Target, a DUF4156 domain-containing protein from Shewanella: MLLALVGLSACASNEPVLQSRINEAYDFEVTHCDSFAMVTGMGAGNAPLRAAKESAKTQGESLQGSHIVWLQEDQFDHGNRARVIAIVYKCLQ

Starting antibody Fv: VH: QVQLVQSGAEVKKPGASVKVSCKAFGYTFTSFVMHWVRQAPGQGLEWVGWIFPADGYANYAQKFQGRVTMTRDTSISTAYMELSRLRSDDTAVYYCARELENAETPGIWGQGTMVTVSS VL: DIQMTQSPSSVSASVGDRVTIACRASESKSVLLNWYQQRPGKAPQLLIYAAHFLHSGVPSRFSGSGSGTDFTLTINSLQPEDFATYYCQQEYQLHYTFGGGTKLEIK

Here is the predicted structure of the unmutated complex.
């Protein structure tokens, strides 16, 4: 039931914008924020890593996170697939 | 309720093969990676590999590359691990374990299948 | 291949004690370090993922810390059900490696 569903990699980019875009950050930039979720993105096609990161960012946005920090980036299946793992933060406004 | 039910204990001779099954209940079988982990009597845990049931892509620990094959039958929600050219140090309990959604690590475990390899 | 070294290999402790178990990775490749508990005759159960997140339903007396190559599992106020074997486990490039285990015994 988590937002890491298989269909998220195919999610249309034209959905209505209901939340602010999530910001990529380094761990030192979020030391005073609340980490509250781990998300995973999967990607394939011409730019698998980019697709995987977009998938993870979409999940973080749907959880109403403000910042995302990448923990791990992997490519596999002879470079045809990628997986990313990230921590989602909610930072005070 | 998520459950993994494995096939029964096996006794094999050196040089033979064994195929252990793991039937999944209570979730969409094709949506989660299935791991196989073994534990020799009195010893620690050893990862054997994983399979993604949707397309059958599998990834094996280097130690087992060339001797292990992981497959699945999506029509009956069942994963399989076959280990060939068995030797006595393959004697172990073999677990299937489904990954967790939020951790991508073995987290929901079958009951284990004892495989004994002896002359 | 990343090797995982746990210490101590066994520890005796009393109910109410604070216990610390260490895990060292041979290389600083990933922060995806997990901790598992295995009671005798049972399958392993996840305690902590990504070094410090408690898995759902795990008591708060368990905590994890560390980064790079050095990681720690701490059990505060040891309970009778905590006597088990504990394994660290690291994931890197979709390959998984368990530590050798630490057996926690009642004193």
């Amino acid at each position: 039931m988590l937002l890491a569903l298989v269909g998220l990699s195919a999610c249309a980019s034209n959905e209505p914008v209901l939340q602010s875009r999530i910001n990529e950050a380094y761990d030192f930039e979020v030391t005073h924020c609340d980490s509250f979720a781990m998300v995973t993105g999967m990607g394939a096609g011409n730019a698998p890593l980019r697709a995987a990161k977009e998938s993870a960012k979409t999940q973080g946005e749907s959880l109403q996170g403000s910042h995302i920090v990448w923990l791990q980036e992997d490519q596999f299946d002879h470079g045809n697939r990628a997986r990313v793992i990230a921590i989602v933060y909610k930072c005070l406004q | 309720q998520v459950q993994l039910v494995q096939s029964g204990a096996e006794v094999k001779k050196p040089g033979a093969s064994v195929k252990v099954s793991c039937k999944a209940f209570g979730y969409t079988f094709t949506s989660f990676v299935m791991h196989w982990v073994r534990q020799a009597p009195g010893q620690g845990l050893e990862w054997v590999g994983w399979i993604f049931p949707a397309d059958g892509y599998a990834n094996y620990a280097q130690k087992f590359q060339g001797r292990v094959t992981m497959t699945r039958d999506t029509s009956i929600s069942t994963a399989y691990m076959e280990l060939s050219r068995l030797r006595s140090d393959d004697t172990a309990v073999y677990y299937c374990a489904r990954e967790l959604e939020n951790a991508e690590t073995p987290g929901i475990w079958g009951q284990g299948t004892m495989v004994t390899v002896s002359s | 291949d990343i090797q995982m070294t746990q210490s101590p290999s066994s520890v005796s402790a009393s109910v109410g004690d604070r216990v610390t178990i260490a895990c060292r990775a041979s290389e600083s490749k990933s922060v995806l370090l997990n901790w598992y508990q295995q009671r005798p005759g049972k399958a392993p159960q996840l305690l902590i993922y990504a070094a410090h997140f408690l898995h759902s339903g795990v008591p708060s007396r368990f905590s994890g810390s560390g980064s790079g190559t050095d990681f720690t599992l701490t059990i505060n106020s040891l309970q009778p059900e905590d006597f088990a074997t504990y394994y660290c486990q690291q994931e890197y490039q979709l390959h998984y490696t368990f530590g050798g285990g630490t057996k926690l015994e009642i004193k």

The site lies mainly on the target's β-strands, where hydrophobic M38, F76, I85 and I87 sit among polar and charged residues. Initially, HC Y57 and LC L94 rest against F76, HC D55 forms a salt bridge with R81, and both HC E104 and LC E91 pair with R83. HC and LC mark the binder's heavy and light chains, each numbered sequentially, and unprefixed residues are the target's. All structures and binding changes come from computational assessment of predicted interfaces, not from measurement. Each variant is built on and compared with the incumbent, the best design so far.

In the variant with HC F52I and HC N102H, the predicted interaction with the target is strengthened. In CDR-H2, isoleucine packs against M42, whereas phenylalanine had no stable partner. In CDR-H3, histidine replaces a glancing contact at M38 with a main-chain hydrogen bond to T40. Either gain could be responsible, and both substitutions are carried forward.

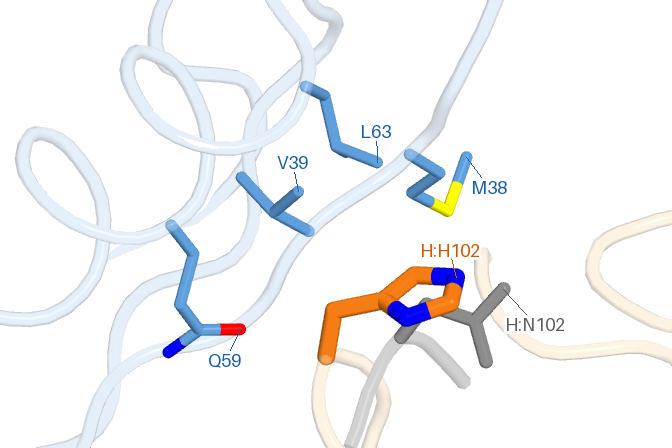
HC N102H near M38, V39, Q59 and L63, with the old binder overlaid on the new pose (old side chain gray, new orange, target blue). The close-ups each come from a single predicted structure, whose polar contacts are dashed; the text goes by what most predictions agree on, which may be fewer bonds.

Against the incumbent, HC W50F with LC A50K is predicted to give a far poorer binder. The tryptophan lay against F76 and the alanine against M38, and the variant cannot be placed reliably. A smaller ring or a charge beside methionine might each disrupt nonpolar packing.

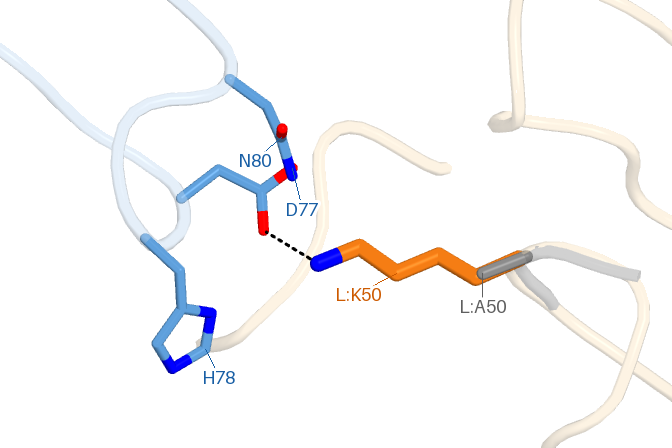
LC A50K, overlaid in the new pose, with D77, H78 and N80.

Upon HC D55W, the complex is expected to form about as readily. This CDR-H2 position trades its R81 salt bridge for packing against L71 and a hydrogen bond to that residue's backbone, in a different pose. The new contacts may offset the lost one, and aspartate stays.

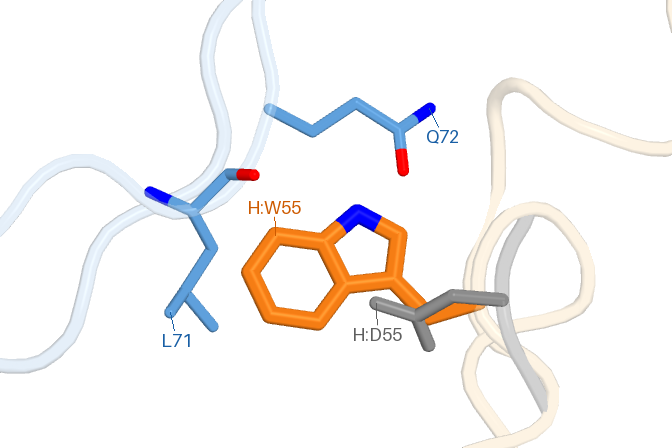
HC D55W, overlaid in the new pose, with L71 and Q72.

Once HC Y57F and LC L94W are introduced, modelled binding becomes much weaker. The tyrosine contacted F76, D77 and R81, and the CDR-L3 leucine contacted F76 and R83. No dependable pose remains, possibly because packing around F76 is disturbed.

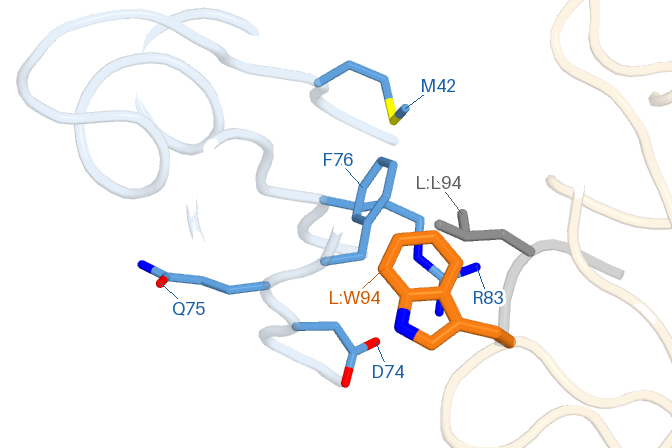
LC L94W with M42, D74, Q75, F76 and R83.

In the HC Y57W variant, the computed interaction is weakened. Tryptophan keeps all three packing partners of this CDR-H2 tyrosine and adds a hydrogen bond to D77, so the contacts do not explain the loss.

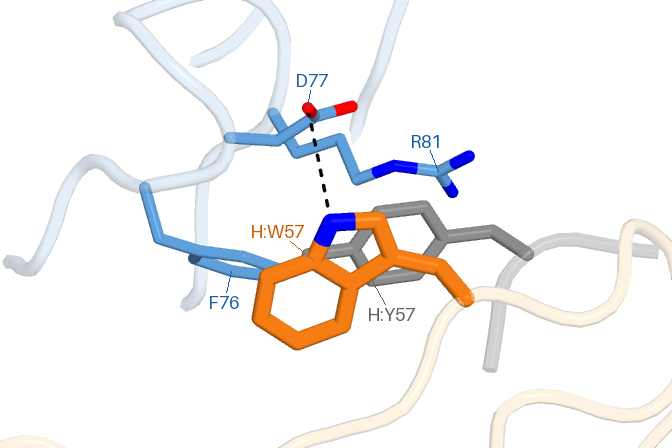
HC Y57W with F76, D77 and R81.

Relative to the incumbent, HC Y57R is predicted to make a much poorer binder. Packing against F76, D77 and R81 gives way to an uncertain pose. Although arginine could pair with D77, it lacks an aromatic ring and may be repelled by R81.

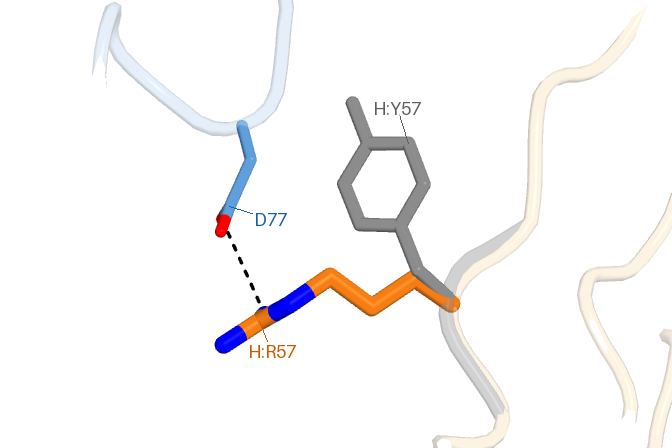
HC Y57R, overlaid in the new pose, with D77.

Upon HC Y57F alone, the modelled complex forms about as readily. Phenylalanine preserves the same three contacts, suggesting that the ring matters more than the hydroxyl. This also implicates LC L94W, alone or in combination, in the earlier paired loss. Tyrosine is retained.

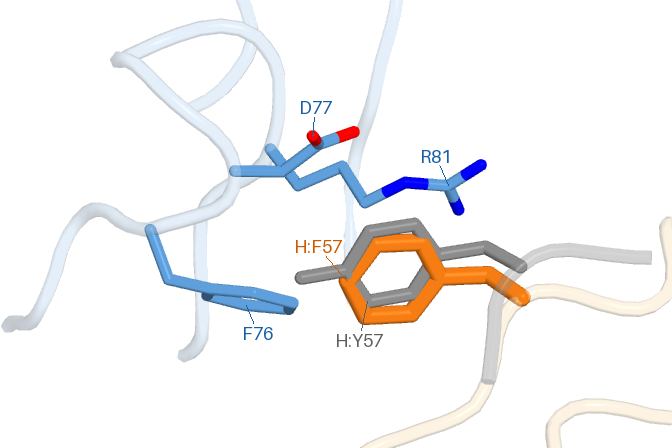
HC Y57F with F76, D77 and R81.

With HC N59M and LC E91R in place, the Fv becomes a tighter predicted binder. The CDR-H2 methionine grazes F76, where asparagine made no lasting contact. In CDR-L3, charge reversal exchanges the R83 salt bridge for one with D74 and adds packing against I85, while HC E99 takes up R83. Pairing with both target charges plausibly helps, though neither substitution is isolated. Both are carried forward.

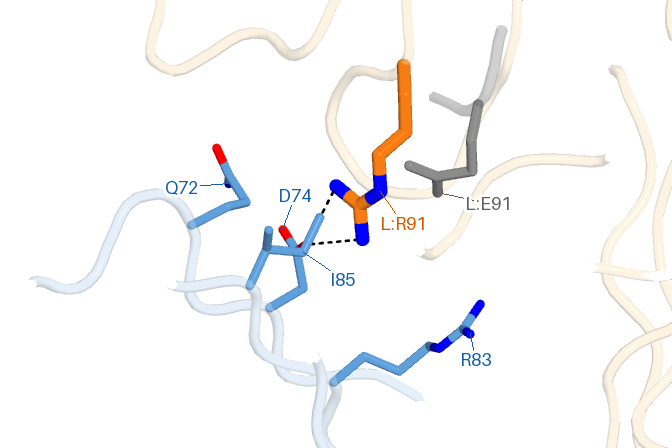
LC E91R with Q72, D74, R83 and I85.

In the LC R91W variant, the predicted interaction is weakened. Tryptophan lies against Q72, R83 and I85 but forfeits the D74 salt bridge. Broader packing apparently does not replace arginine's polar interaction.

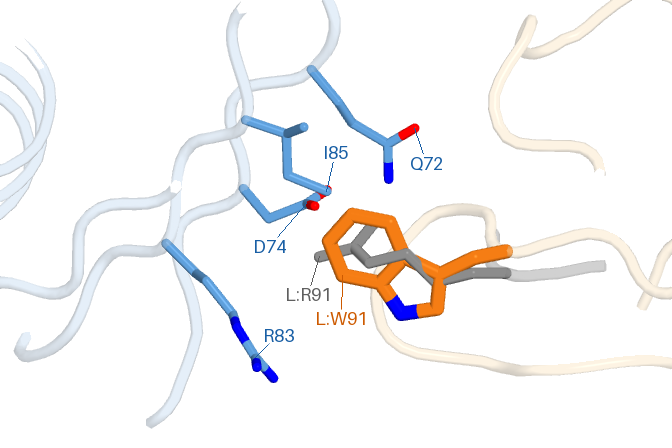
LC R91W with Q72, D74, R83 and I85.

Against the incumbent, HC E99V with LC A50W is predicted to leave a far poorer binder. Valine removes the CDR-H3 charge that paired with R83, and tryptophan adds bulk where alanine met M38. Either could explain why no credible pose is found.

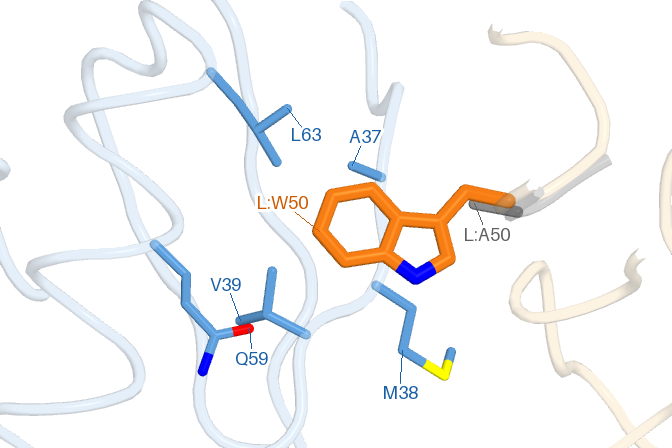
LC A50W, overlaid in the new pose, with A37, M38, V39, Q59 and L63.

Upon LC K29I, the complex is expected to form more readily. Neither side chain at this CDR-L1 position consistently touches the target, so the effect appears indirect. The pose shifts: HC H102 reaches L63, LC L32 meets Q72, and LC R91 hydrogen-bonds to T40. Meanwhile, HC E99 loses its R83 salt bridge and HC E104 its packing against T40 and R83. The substitution is carried forward.

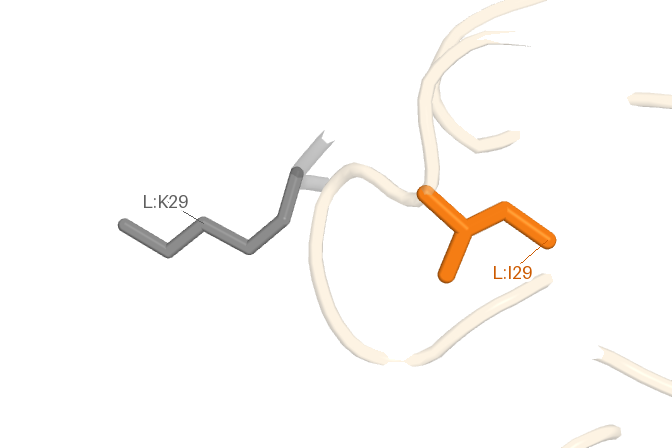
LC K29I, overlaid in the new pose, with no target residue close enough to draw.

Once HC Y57D and LC Q93F are introduced, computed binding becomes far weaker. The tyrosine covered F76, D77 and R81, and the CDR-L3 glutamine's backbone bonded to R83. No reliable pose survives. Replacing a ring with an acid beside D77 is a plausible cause, but the phenylalanine may contribute.

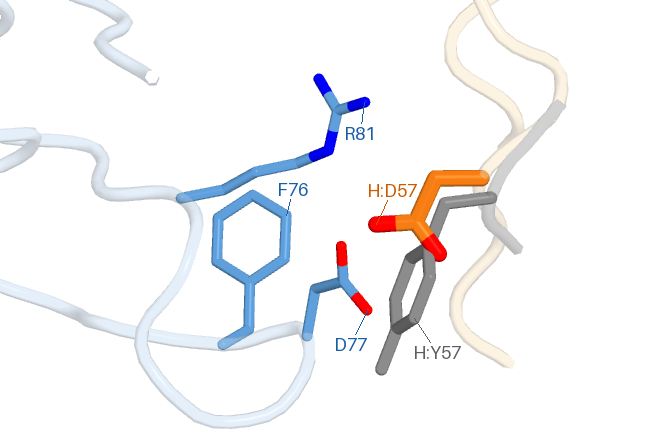
HC Y57D, overlaid in the new pose, with F76, D77 and R81.

In the variant with HC I52V and LC Y92D, the modelled interaction is greatly weakened. Valine still reaches M42, but the CDR-L3 aspartate only brushes Q72, where tyrosine packed while bonding through its backbone to R83. The pose shifts, and LC R91 loses its hydrogen bonds to T40 and R83. The contacts point toward the lost tyrosine without proving it responsible.

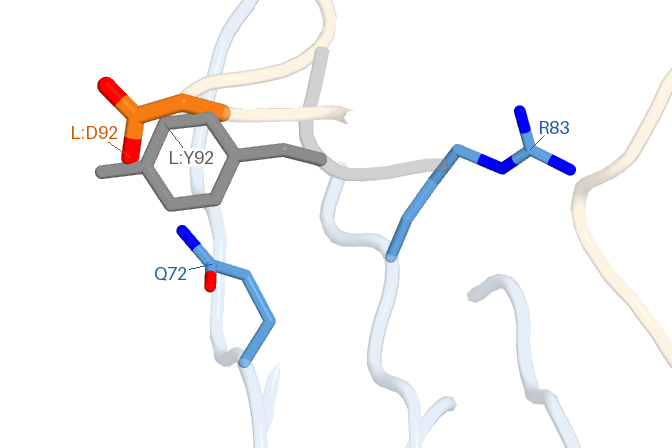
LC Y92D with Q72 and R83.

Compared with the incumbent, HC E99T with LC Y49L is predicted to leave binding essentially unchanged. Threonine drops glutamate's hydrogen bond to T40. The framework leucine merely skims M38, whereas tyrosine engaged F36, A37 and M38. New backbone hydrogen bonds from HC H102 and HC E104 to T40 may compensate. Neither substitution is kept.

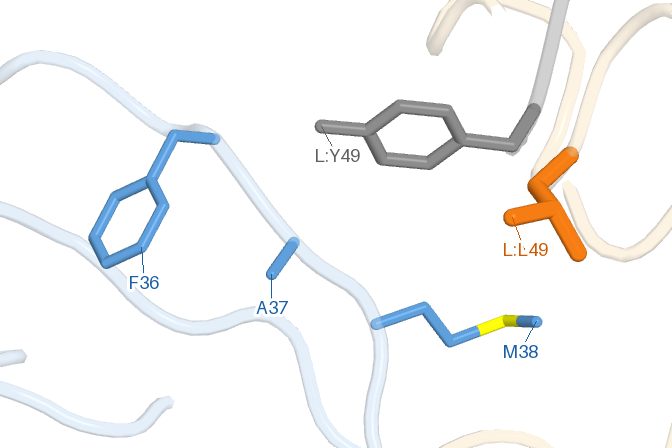
LC Y49L with F36, A37 and M38.

Upon HC E99L, the predicted complex forms far less readily. Leucine cannot supply the side-chain hydrogen bond to T40, and the pose becomes uncertain. Since the threonine variant tolerates losing that bond, hydrophobic bulk may be the greater problem.

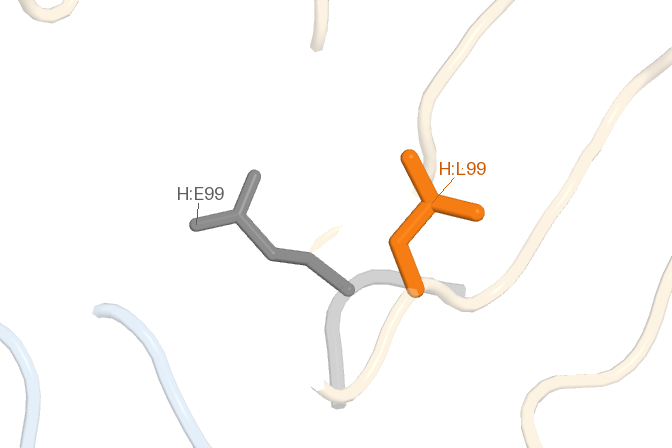
HC E99L, overlaid in the new pose, with no target residue close enough to draw.

With HC E99I and LC Y92M introduced, the Fv is expected to bind much more weakly. The replaced residues engaged T40, Q72 and R83, and no trustworthy pose emerges. Isoleucine may share leucine's drawback, although losing the tyrosine could also matter.

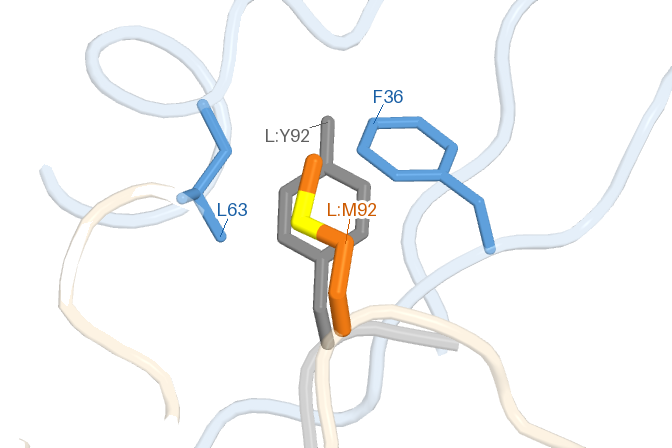
LC Y92M, overlaid in the new pose, with F36 and L63.

The best design overall carries HC F52I, HC N59M, HC N102H, LC K29I and LC E91R. It is predicted to bind far better than the start, with moderate confidence in the modelled interface.

Final Fv: VH: QVQLVQSGAEVKKPGASVKVSCKAFGYTFTSFVMHWVRQAPGQGLEWVGWIIPADGYAMYAQKFQGRVTMTRDTSISTAYMELSRLRSDDTAVYYCARELEHAETPGIWGQGTMVTVSS VL: DIQMTQSPSSVSASVGDRVTIACRASESISVLLNWYQQRPGKAPQLLIYAAHFLHSGVPSRFSGSGSGTDFTLTINSLQPEDFATYYCQQRYQLHYTFGGGTKLEIK

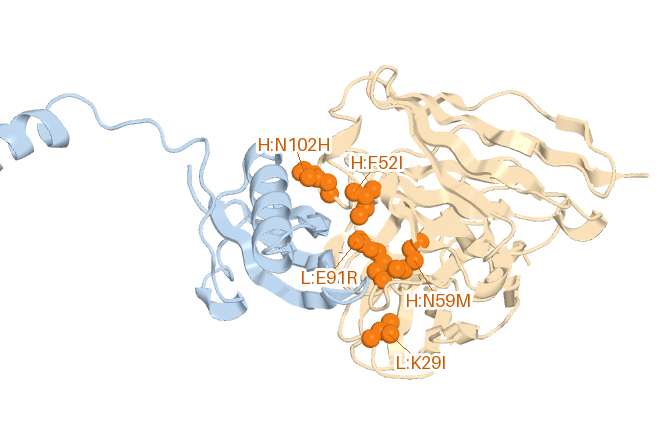
The final complex, with the target pale blue, the binder pale orange and side chains that differ from the start as orange spheres.

The predictions favor hydrophobic cover over M42 and F76, supplied by HC V33, HC W50, HC I52, HC M59 and LC L94, with tyrosine or phenylalanine at HC 57. Beside this patch they favor polar partners. Arginine suits LC 91, where it pairs with D74 in an earlier pose and bonds to T40 in the final one, and HC 99 accepts glutamate or, in one paired variant, threonine. LC Y92 covers Q72, while the CDR-L3 backbone holds R83 and the CDR-H3 backbone holds F36 and M38. Away from direct contact, isoleucine is preferred to lysine at LC 29.

Single substitutions argue against tryptophan or arginine at HC 57, tryptophan at LC 91 and leucine at HC 99. With less certainty, paired variants disfavor valine or isoleucine at HC 99, large residues at LC 50, tryptophan at LC 94, aspartate at HC 57 and loss of the ring at LC 92.